Designing a minibinder against a LytTR family regulator

The binder covers a largely helical patch, edged by loops, on a LytTR family two-component transcriptional regulator from Flavobacteriaceae. It is an 80-residue minibinder that faces this surface with two helices. All structures and binding outcomes here come from computed models of the complex, not from measurements.

Target sequence, possibly a single domain of the protein: MNKDVLKCIVIDDSTVSRHAIATMINNHSDLVLVTTYRNAIEALNNKAHENIDLIFLDVEMPRMNGFQFLEALEQRPQVILVCDKADYALKAFDYAITDYLKKPLDKRRFDNAIRRALAKHRMSNRITEKDCIDVKCNLQKKKVIIDHINFIETIGDYIRLVTDDGNLLVLTTLKSFLKKLPKDKFIRIHRSYCVNVTKIDQFCTTMLEIGGREIPISRGKSEELEKMLNYAC

Starting binder: HKRKLTRAEREAKGRLLEAQFGSVFRLLRENIERGAAIARSPSRGSPAGIAASEEVARNLRFLAALYPFLVGELEELLAQ

Folding the sequences together gives this model.
Amino acid sequence: MNKDVLKCIVIDDSTVSRHAIATMINNHSDLVLVTTYRNAIEALNNKAHENIDLIFLDVEMPRMNGFQFLEALEQRPQVILVCDKADYALKAFDYAITDYLKKPLDKRRFDNAIRRALAKHRMSNRITEKDCIDVKCNLQKKKVIIDHINFIETIGDYIRLVTDDGNLLVLTTLKSFLKKLPKDKFIRIHRSYCVNVTKIDQFCTTMLEIGGREIPISRGKSEELEKMLNYAC
Amino acid sequence: HKRKLTRAEREAKGRLLEAQFGSVFRLLRENIERGAAIARSPSRGSPAGIAASEEVARNLRFLAALYPFLVGELEELLAQ
């Protein structure tokens, strides 16, 4: 029984507003308050959005307002905007935020916003935690969605992951990498290729096709492939 | 939705609520004192004085909205 707890921060230049939002967070069992910031510039300088699931963000702040803060983030967690006026709701729509709360906060609206944030978080976790694999590419850690891998080919000491989201070069062996993949979906069809059987457009005894690419089938592997496709059917 | 809390959890919640009520009372006092100081100021009618008065009013409204929330949390704790 996994309970999702959202790690939160508050960015608001009003002492009273920050305290009130923190008070509501600290009384919500699905939230954990990590820290608060008095302005957007301080939050950016401390990389406040990293390892955070949800930001409560004031719109009207001096020097850098809430929208400018959102524009400065390359990757961002969920955001709930908090403002004294309802006037910004239409503009907030353009930023794909989770919710917009008018000050002063009331329990019903706060709880509804958190319910939305939890639902969105659970949807993301189903994709990223269960159906993803971490790889190291160009000295950077990347997360790859397993179902988006179309096929894998060997290139020297590297493998190339051909995915729906682009291609990645990973310094590992095909044998080692295949151990991390679902055995009912991936088969090493050739010494240089591993394929996702759910992505095959068509095949014969000597080759298969994925996304317009022809991939050879090693002698004896066509029977193994047929068994996988018939069992999966 | 609401499971029974252990004795340790109830004691921790009680300490949290005590601290939260204390913060609300402190902020109320601070904003009342600010309001009184603005009212005595010869510059209260200036743009800066008007803006400070409006900030105090917003703070007092926000704190007043927070009080029934905290009372509700305490009532839930006492019902354990």

Each variant is made from, and compared with, the best binder so far, called the baseline. Residues belong to the binder unless marked as the target's.

1. Could F69->H/E73->H weaken the interaction with the target? Yes, it is predicted to weaken it greatly. On helix 2, F69 lies against target T23, M24, N27 and K107, while E73 meets target N27. Histidine is more polar than phenylalanine and lacks glutamate's negative charge, so either substitution could matter. The variant cannot be placed reliably, leaving its contacts unknown.

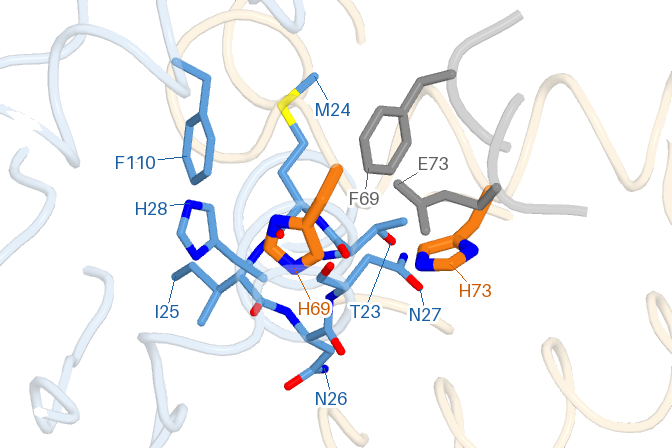
F69->H/E73->H overlaid on the baseline pose, with old side chains gray, new ones orange, and target residues, including T23, M24 and N27, blue. The close-ups each come from a single predicted structure, whose polar contacts are dashed; a bond that most other predictions lack is treated as absent in the text.

2. If the binder carried R58->K/F62->K, would its binding get stronger? No, it is expected to weaken sharply. R58 only grazes target D84, but F62, also on helix 2, nestles among target S17, A20, K103, P104 and L105. A charge may be costly in this partly nonpolar site, though the variant yields no dependable bound structure to show it.

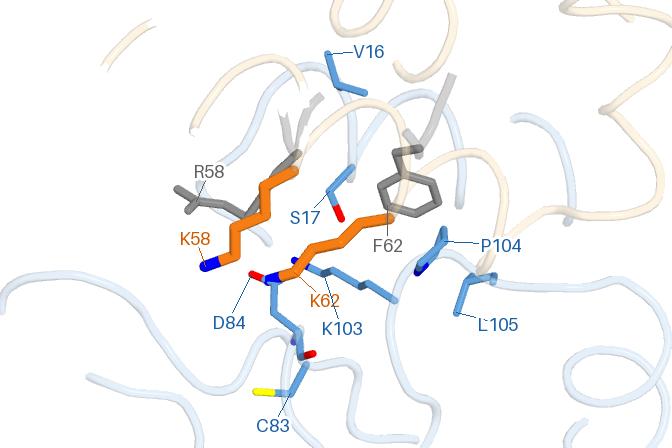
R58->K/F62->K overlaid on the baseline pose, near target S17, D84, K103 and P104.

3. Might the R61->I/F69->H variant bind more poorly? Yes, far poorer binding is expected. In the baseline, R61 on helix 2 just brushes target P104, whereas F69 is extensively engaged. The new binding arrangement is uncertain. This repeat setback with H69 casts suspicion on losing the phenyl ring, without isolating it.

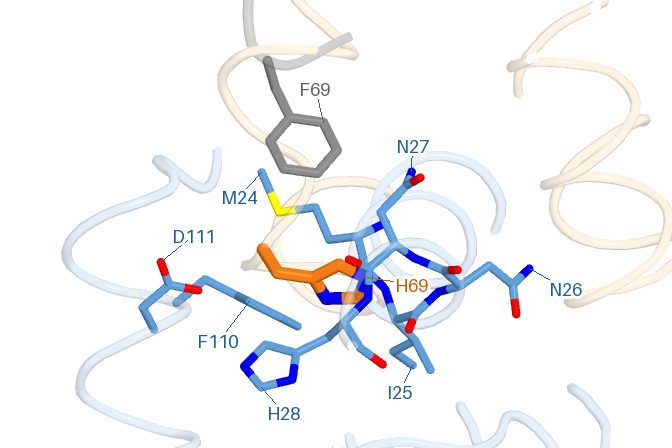
F69->H overlaid on the baseline pose, near target M24, N27 and F110.

4. Weaker or stronger: the binder with V24->F? Stronger, by prediction, and it becomes the baseline. V24 on helix 1 has no consistent target contact, while the larger F24 just reaches target H19. Meanwhile F62 loses touch with target A20 and L105. The ring may adjust how the helices sit, but the contacts do not clearly explain the gain.

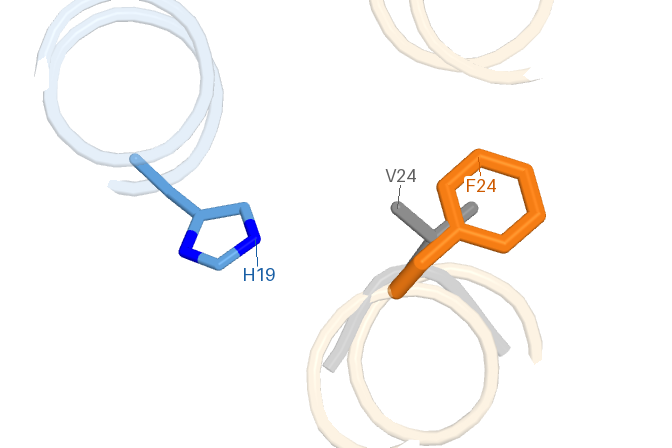
V24->F beside target H19.

5. Could Q20->K/L27->A weaken the interaction? Yes, predicted binding falls steeply. On helix 1, Q20 rests against target T23 and hydrogen-bonds to target N27, while L27 leans on target H19. Lysine cannot accept a hydrogen bond as glutamine's amide can, and alanine has much less reach than leucine. Both are plausible causes, but there is no trustworthy pose to inspect.

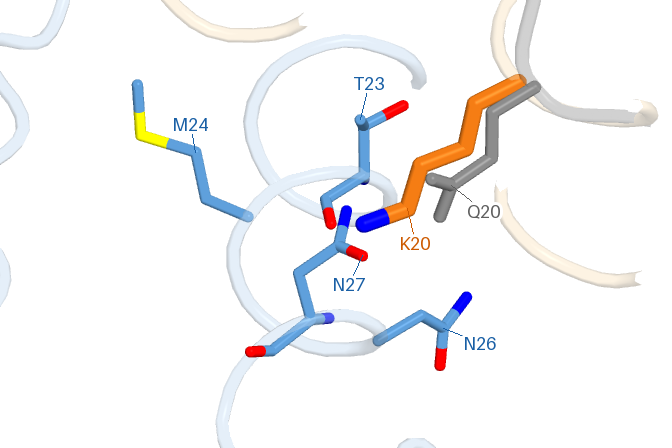
Q20->K overlaid on the baseline pose, near target T23 and N27.

6. If the binder carried R58->K alone, would its binding get stronger? No, modelled binding stays about the same, and the baseline keeps arginine. Lysine turns a glancing contact with target D84 into a salt bridge. The attraction may be offset by the cost of drawing both charges away from water.

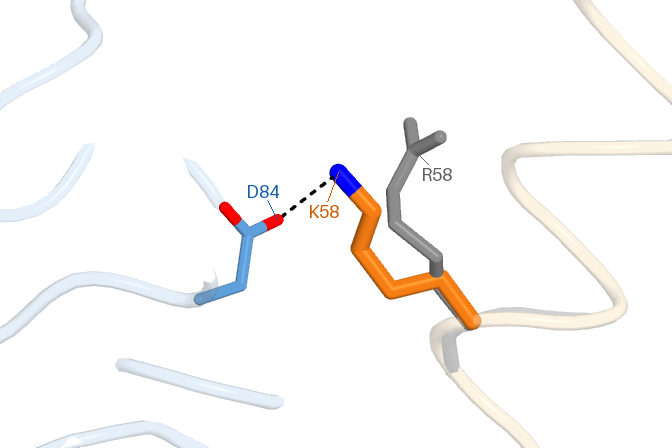
R58->K beside target D84.

7. Might the N31->Q/F62->T variant bind more poorly? No; it is predicted to bind better, and both substitutions enter the baseline. On helix 1, the longer Q31 settles against target V16, which N31 only skims. T62 keeps the contact with target V16 but gives up those F62 makes with target S17, K103 and P104. The pair may fit better around that valine, though their contributions cannot be separated.

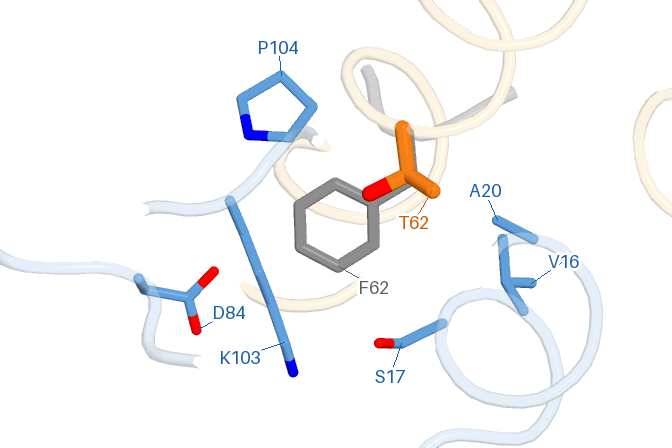
F62->T with target V16, S17, K103 and P104.

8. Weaker or stronger: the binder with R58->N/T62->L? Much weaker, in the prediction. In this baseline R58 forms a salt bridge with target D84, and the short, neutral N58 makes no lasting contact. L62 still meets target V16 and adds target S17 and P104. The lost charge pair may outweigh the added packing, or leucine may fit less comfortably.

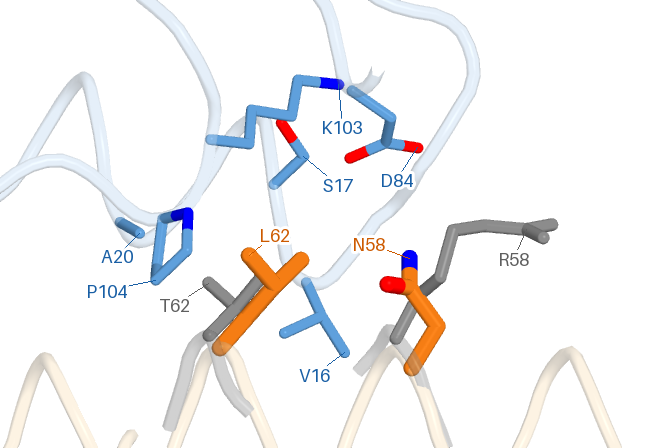
R58->N/T62->L with target V16, S17, D84 and P104.

9. Could R58->K/P68->V weaken the interaction? Unlikely; it is predicted to strengthen it, and both are carried forward. K58 preserves the salt bridge to target D84 and also lies snugly against that residue. Position 68 has no regular target contact before or after, but replacing proline may steady helix 2. Lysine alone makes little difference on an earlier baseline, which hints at a role for valine without proving one.

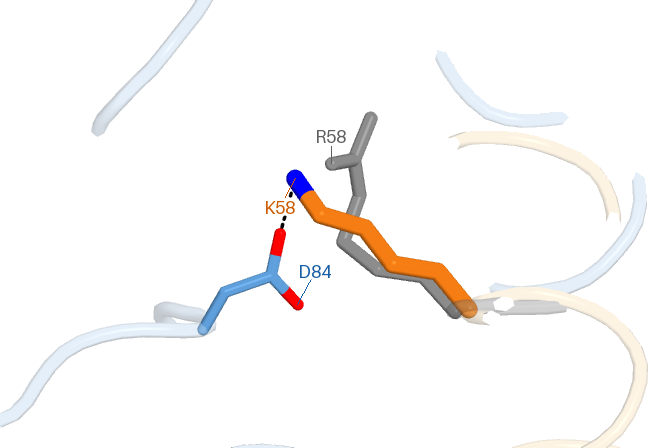
R58->K next to target D84.

10. If the binder carried K58->S/F69->R, would its binding get stronger? No, a large loss is predicted. S58 scarcely reaches target D84 and cannot form a salt bridge. R69 loses the ring's contacts with target T23, M24 and N27 and puts a positive charge beside target K107, probably repelling it. The baseline's salt bridge between E73 and target K107 also disappears.

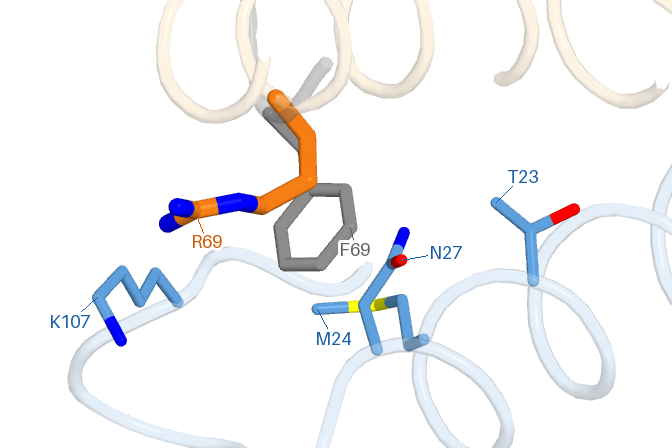
F69->R with target T23, M24, N27 and K107.

11. Might the Q20->L variant bind more poorly? Yes, much poorer binding is expected. Leucine retains the contact with target T23 but cannot hydrogen-bond to target N27. Because this substitution comes alone, it is good evidence that the amide of Q20 supplies something a nonpolar side chain of similar size cannot.

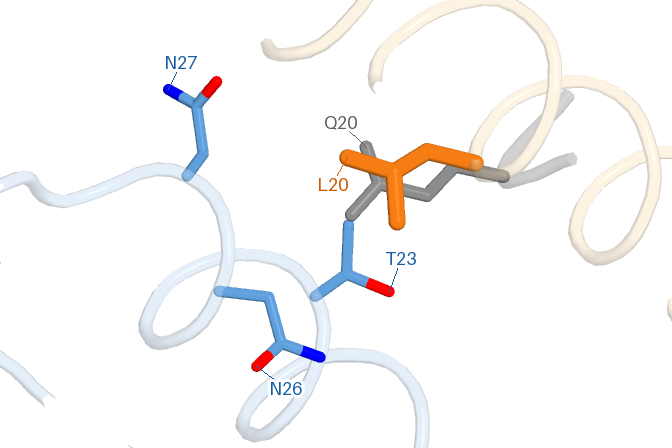
Q20->L with target T23, N26 and N27.

12. Weaker or stronger: the binder with K13->I? Neither, as modelled, so K13 stays. On helix 1, K13 hydrogen-bonds to target N27, whereas I13 has no persistent target contact. A bond from a flexible lysine may be worth little. Set beside the result for Q20, this suggests that bonds to the same target residue can differ widely in value.

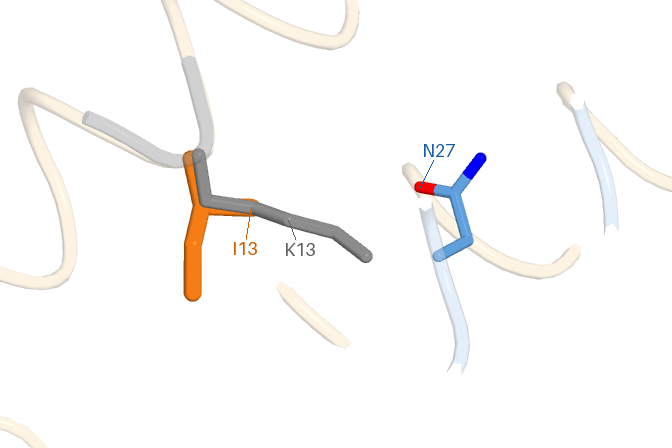
K13->I beside target N27.

13. Could L27->F/F69->Y weaken the interaction? Yes, weaker binding is predicted. F27 keeps the contact with target H19 and spreads onto target T15 and V16. Y69 stays against target M24, N27 and K107 but leaves target T23. Either the extra bulk at 27 or the hydroxyl at 69 may disturb the fit.

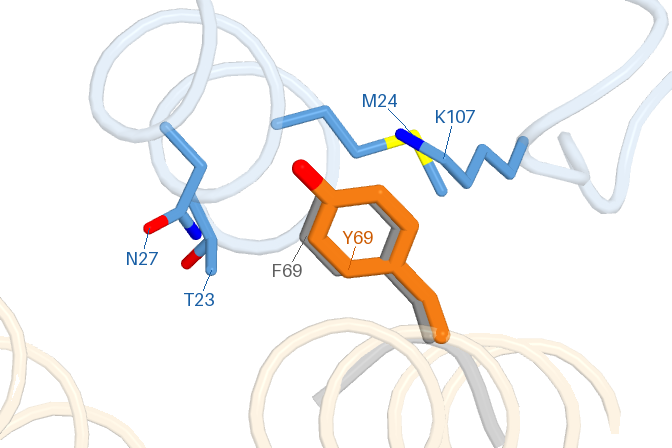
F69->Y with target T23, M24, N27 and K107.

14. If the binder carried E18->Q/V68->T, would its binding get stronger? No, it is expected to stay about the same, and the baseline stands. Neither position 18 on helix 1 nor 68 on helix 2 consistently engages the target, before or after. Both substitutions roughly preserve side-chain shape, which may be why they are tolerated.

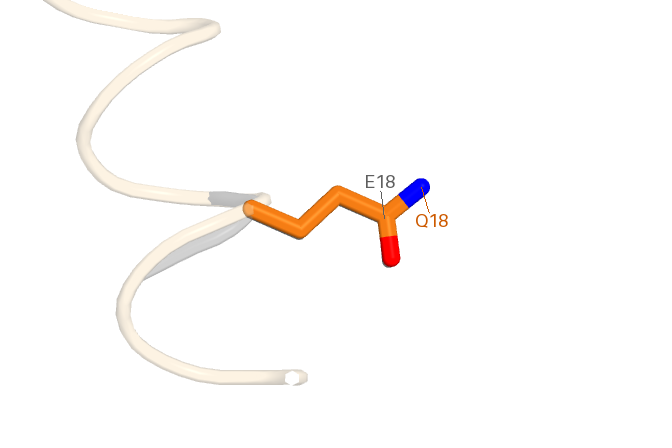
E18->Q, with no target residue close enough to draw.

15. Might the L27->I/E73->A variant bind more poorly? Yes, predicted binding is far poorer. A73 loses both the contact with target N27 and the salt bridge to target K107. The binder shifts, with I27 meeting target Y100 in place of target H19, and F69 parting from target T23. The missing charge, isoleucine's branching near the backbone, or both may unseat it.

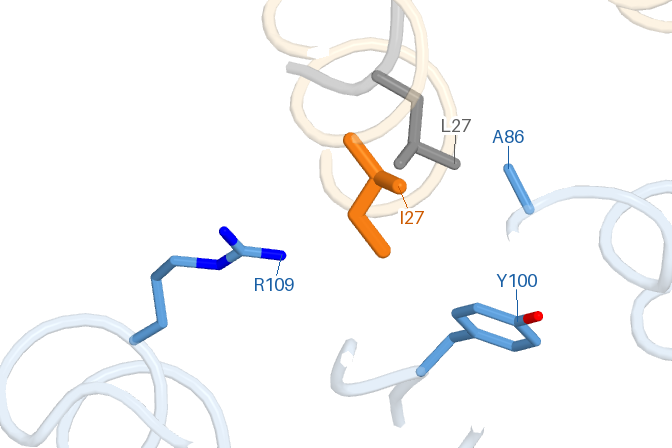
L27->I with the baseline binder overlaid on the new pose, near target A86, Y100 and R109.

16. Weaker or stronger: the binder with L17->T/K58->Y? Far weaker, by prediction. On helix 1, T17 loses leucine's faint contact with target N27. Y58 still lies against target D84 and gains a hydrogen bond to target K103, but the salt bridge is gone. That trade may be unfavorable, and threonine may also make helix 1 less stable.

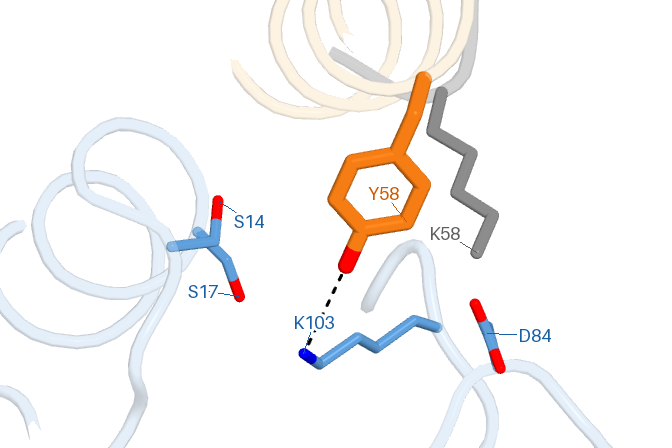
K58->Y with target S14, S17, D84 and K103.

The best design overall is variant 9, which carries V24->F/N31->Q/R58->K/F62->T/P68->V and is predicted to bind far better than the starting binder.

Final binder: HKRKLTRAEREAKGRLLEAQFGSFFRLLREQIERGAAIARSPSRGSPAGIAASEEVAKNLRTLAALYVFLVGELEELLAQ

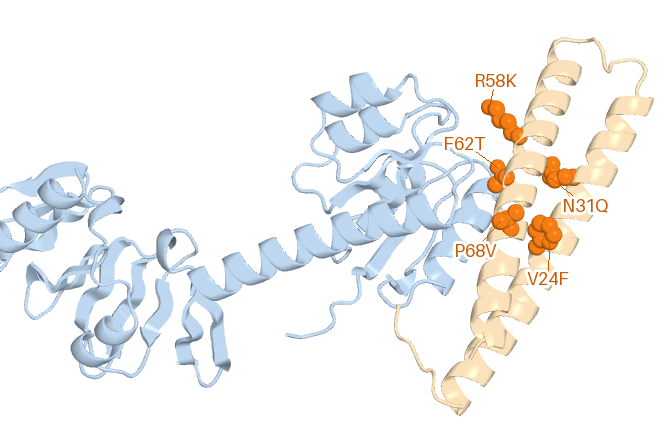
The final complex, with the target pale blue, the binder pale orange, and side chains that differ from the start as orange spheres.

Against this target, the predictions favor close packing framed by polar partners. Q31, N59, T62 and L63 gather around target V16, L66 covers target A20 and T23, and A65 meets target P104. Phenylalanine is preferred at 69, against target T23 and M24, and leucine at 27, against target H19, with F24 nearby. The favored polar groups are the Q20 amide for target N27, a positive charge at 58 for target D84, and a negative charge at 73 for target K107. Positions 13 and 18 appear more forgiving.

The predictions argue most directly against leucine at 20. With less certainty, because the substitutions come in pairs, they also disfavor more polar residues at 69, uncharged ones at 58 or 73, lysine at 20 or 62, reshaping the side chain at 27, and proline at 68.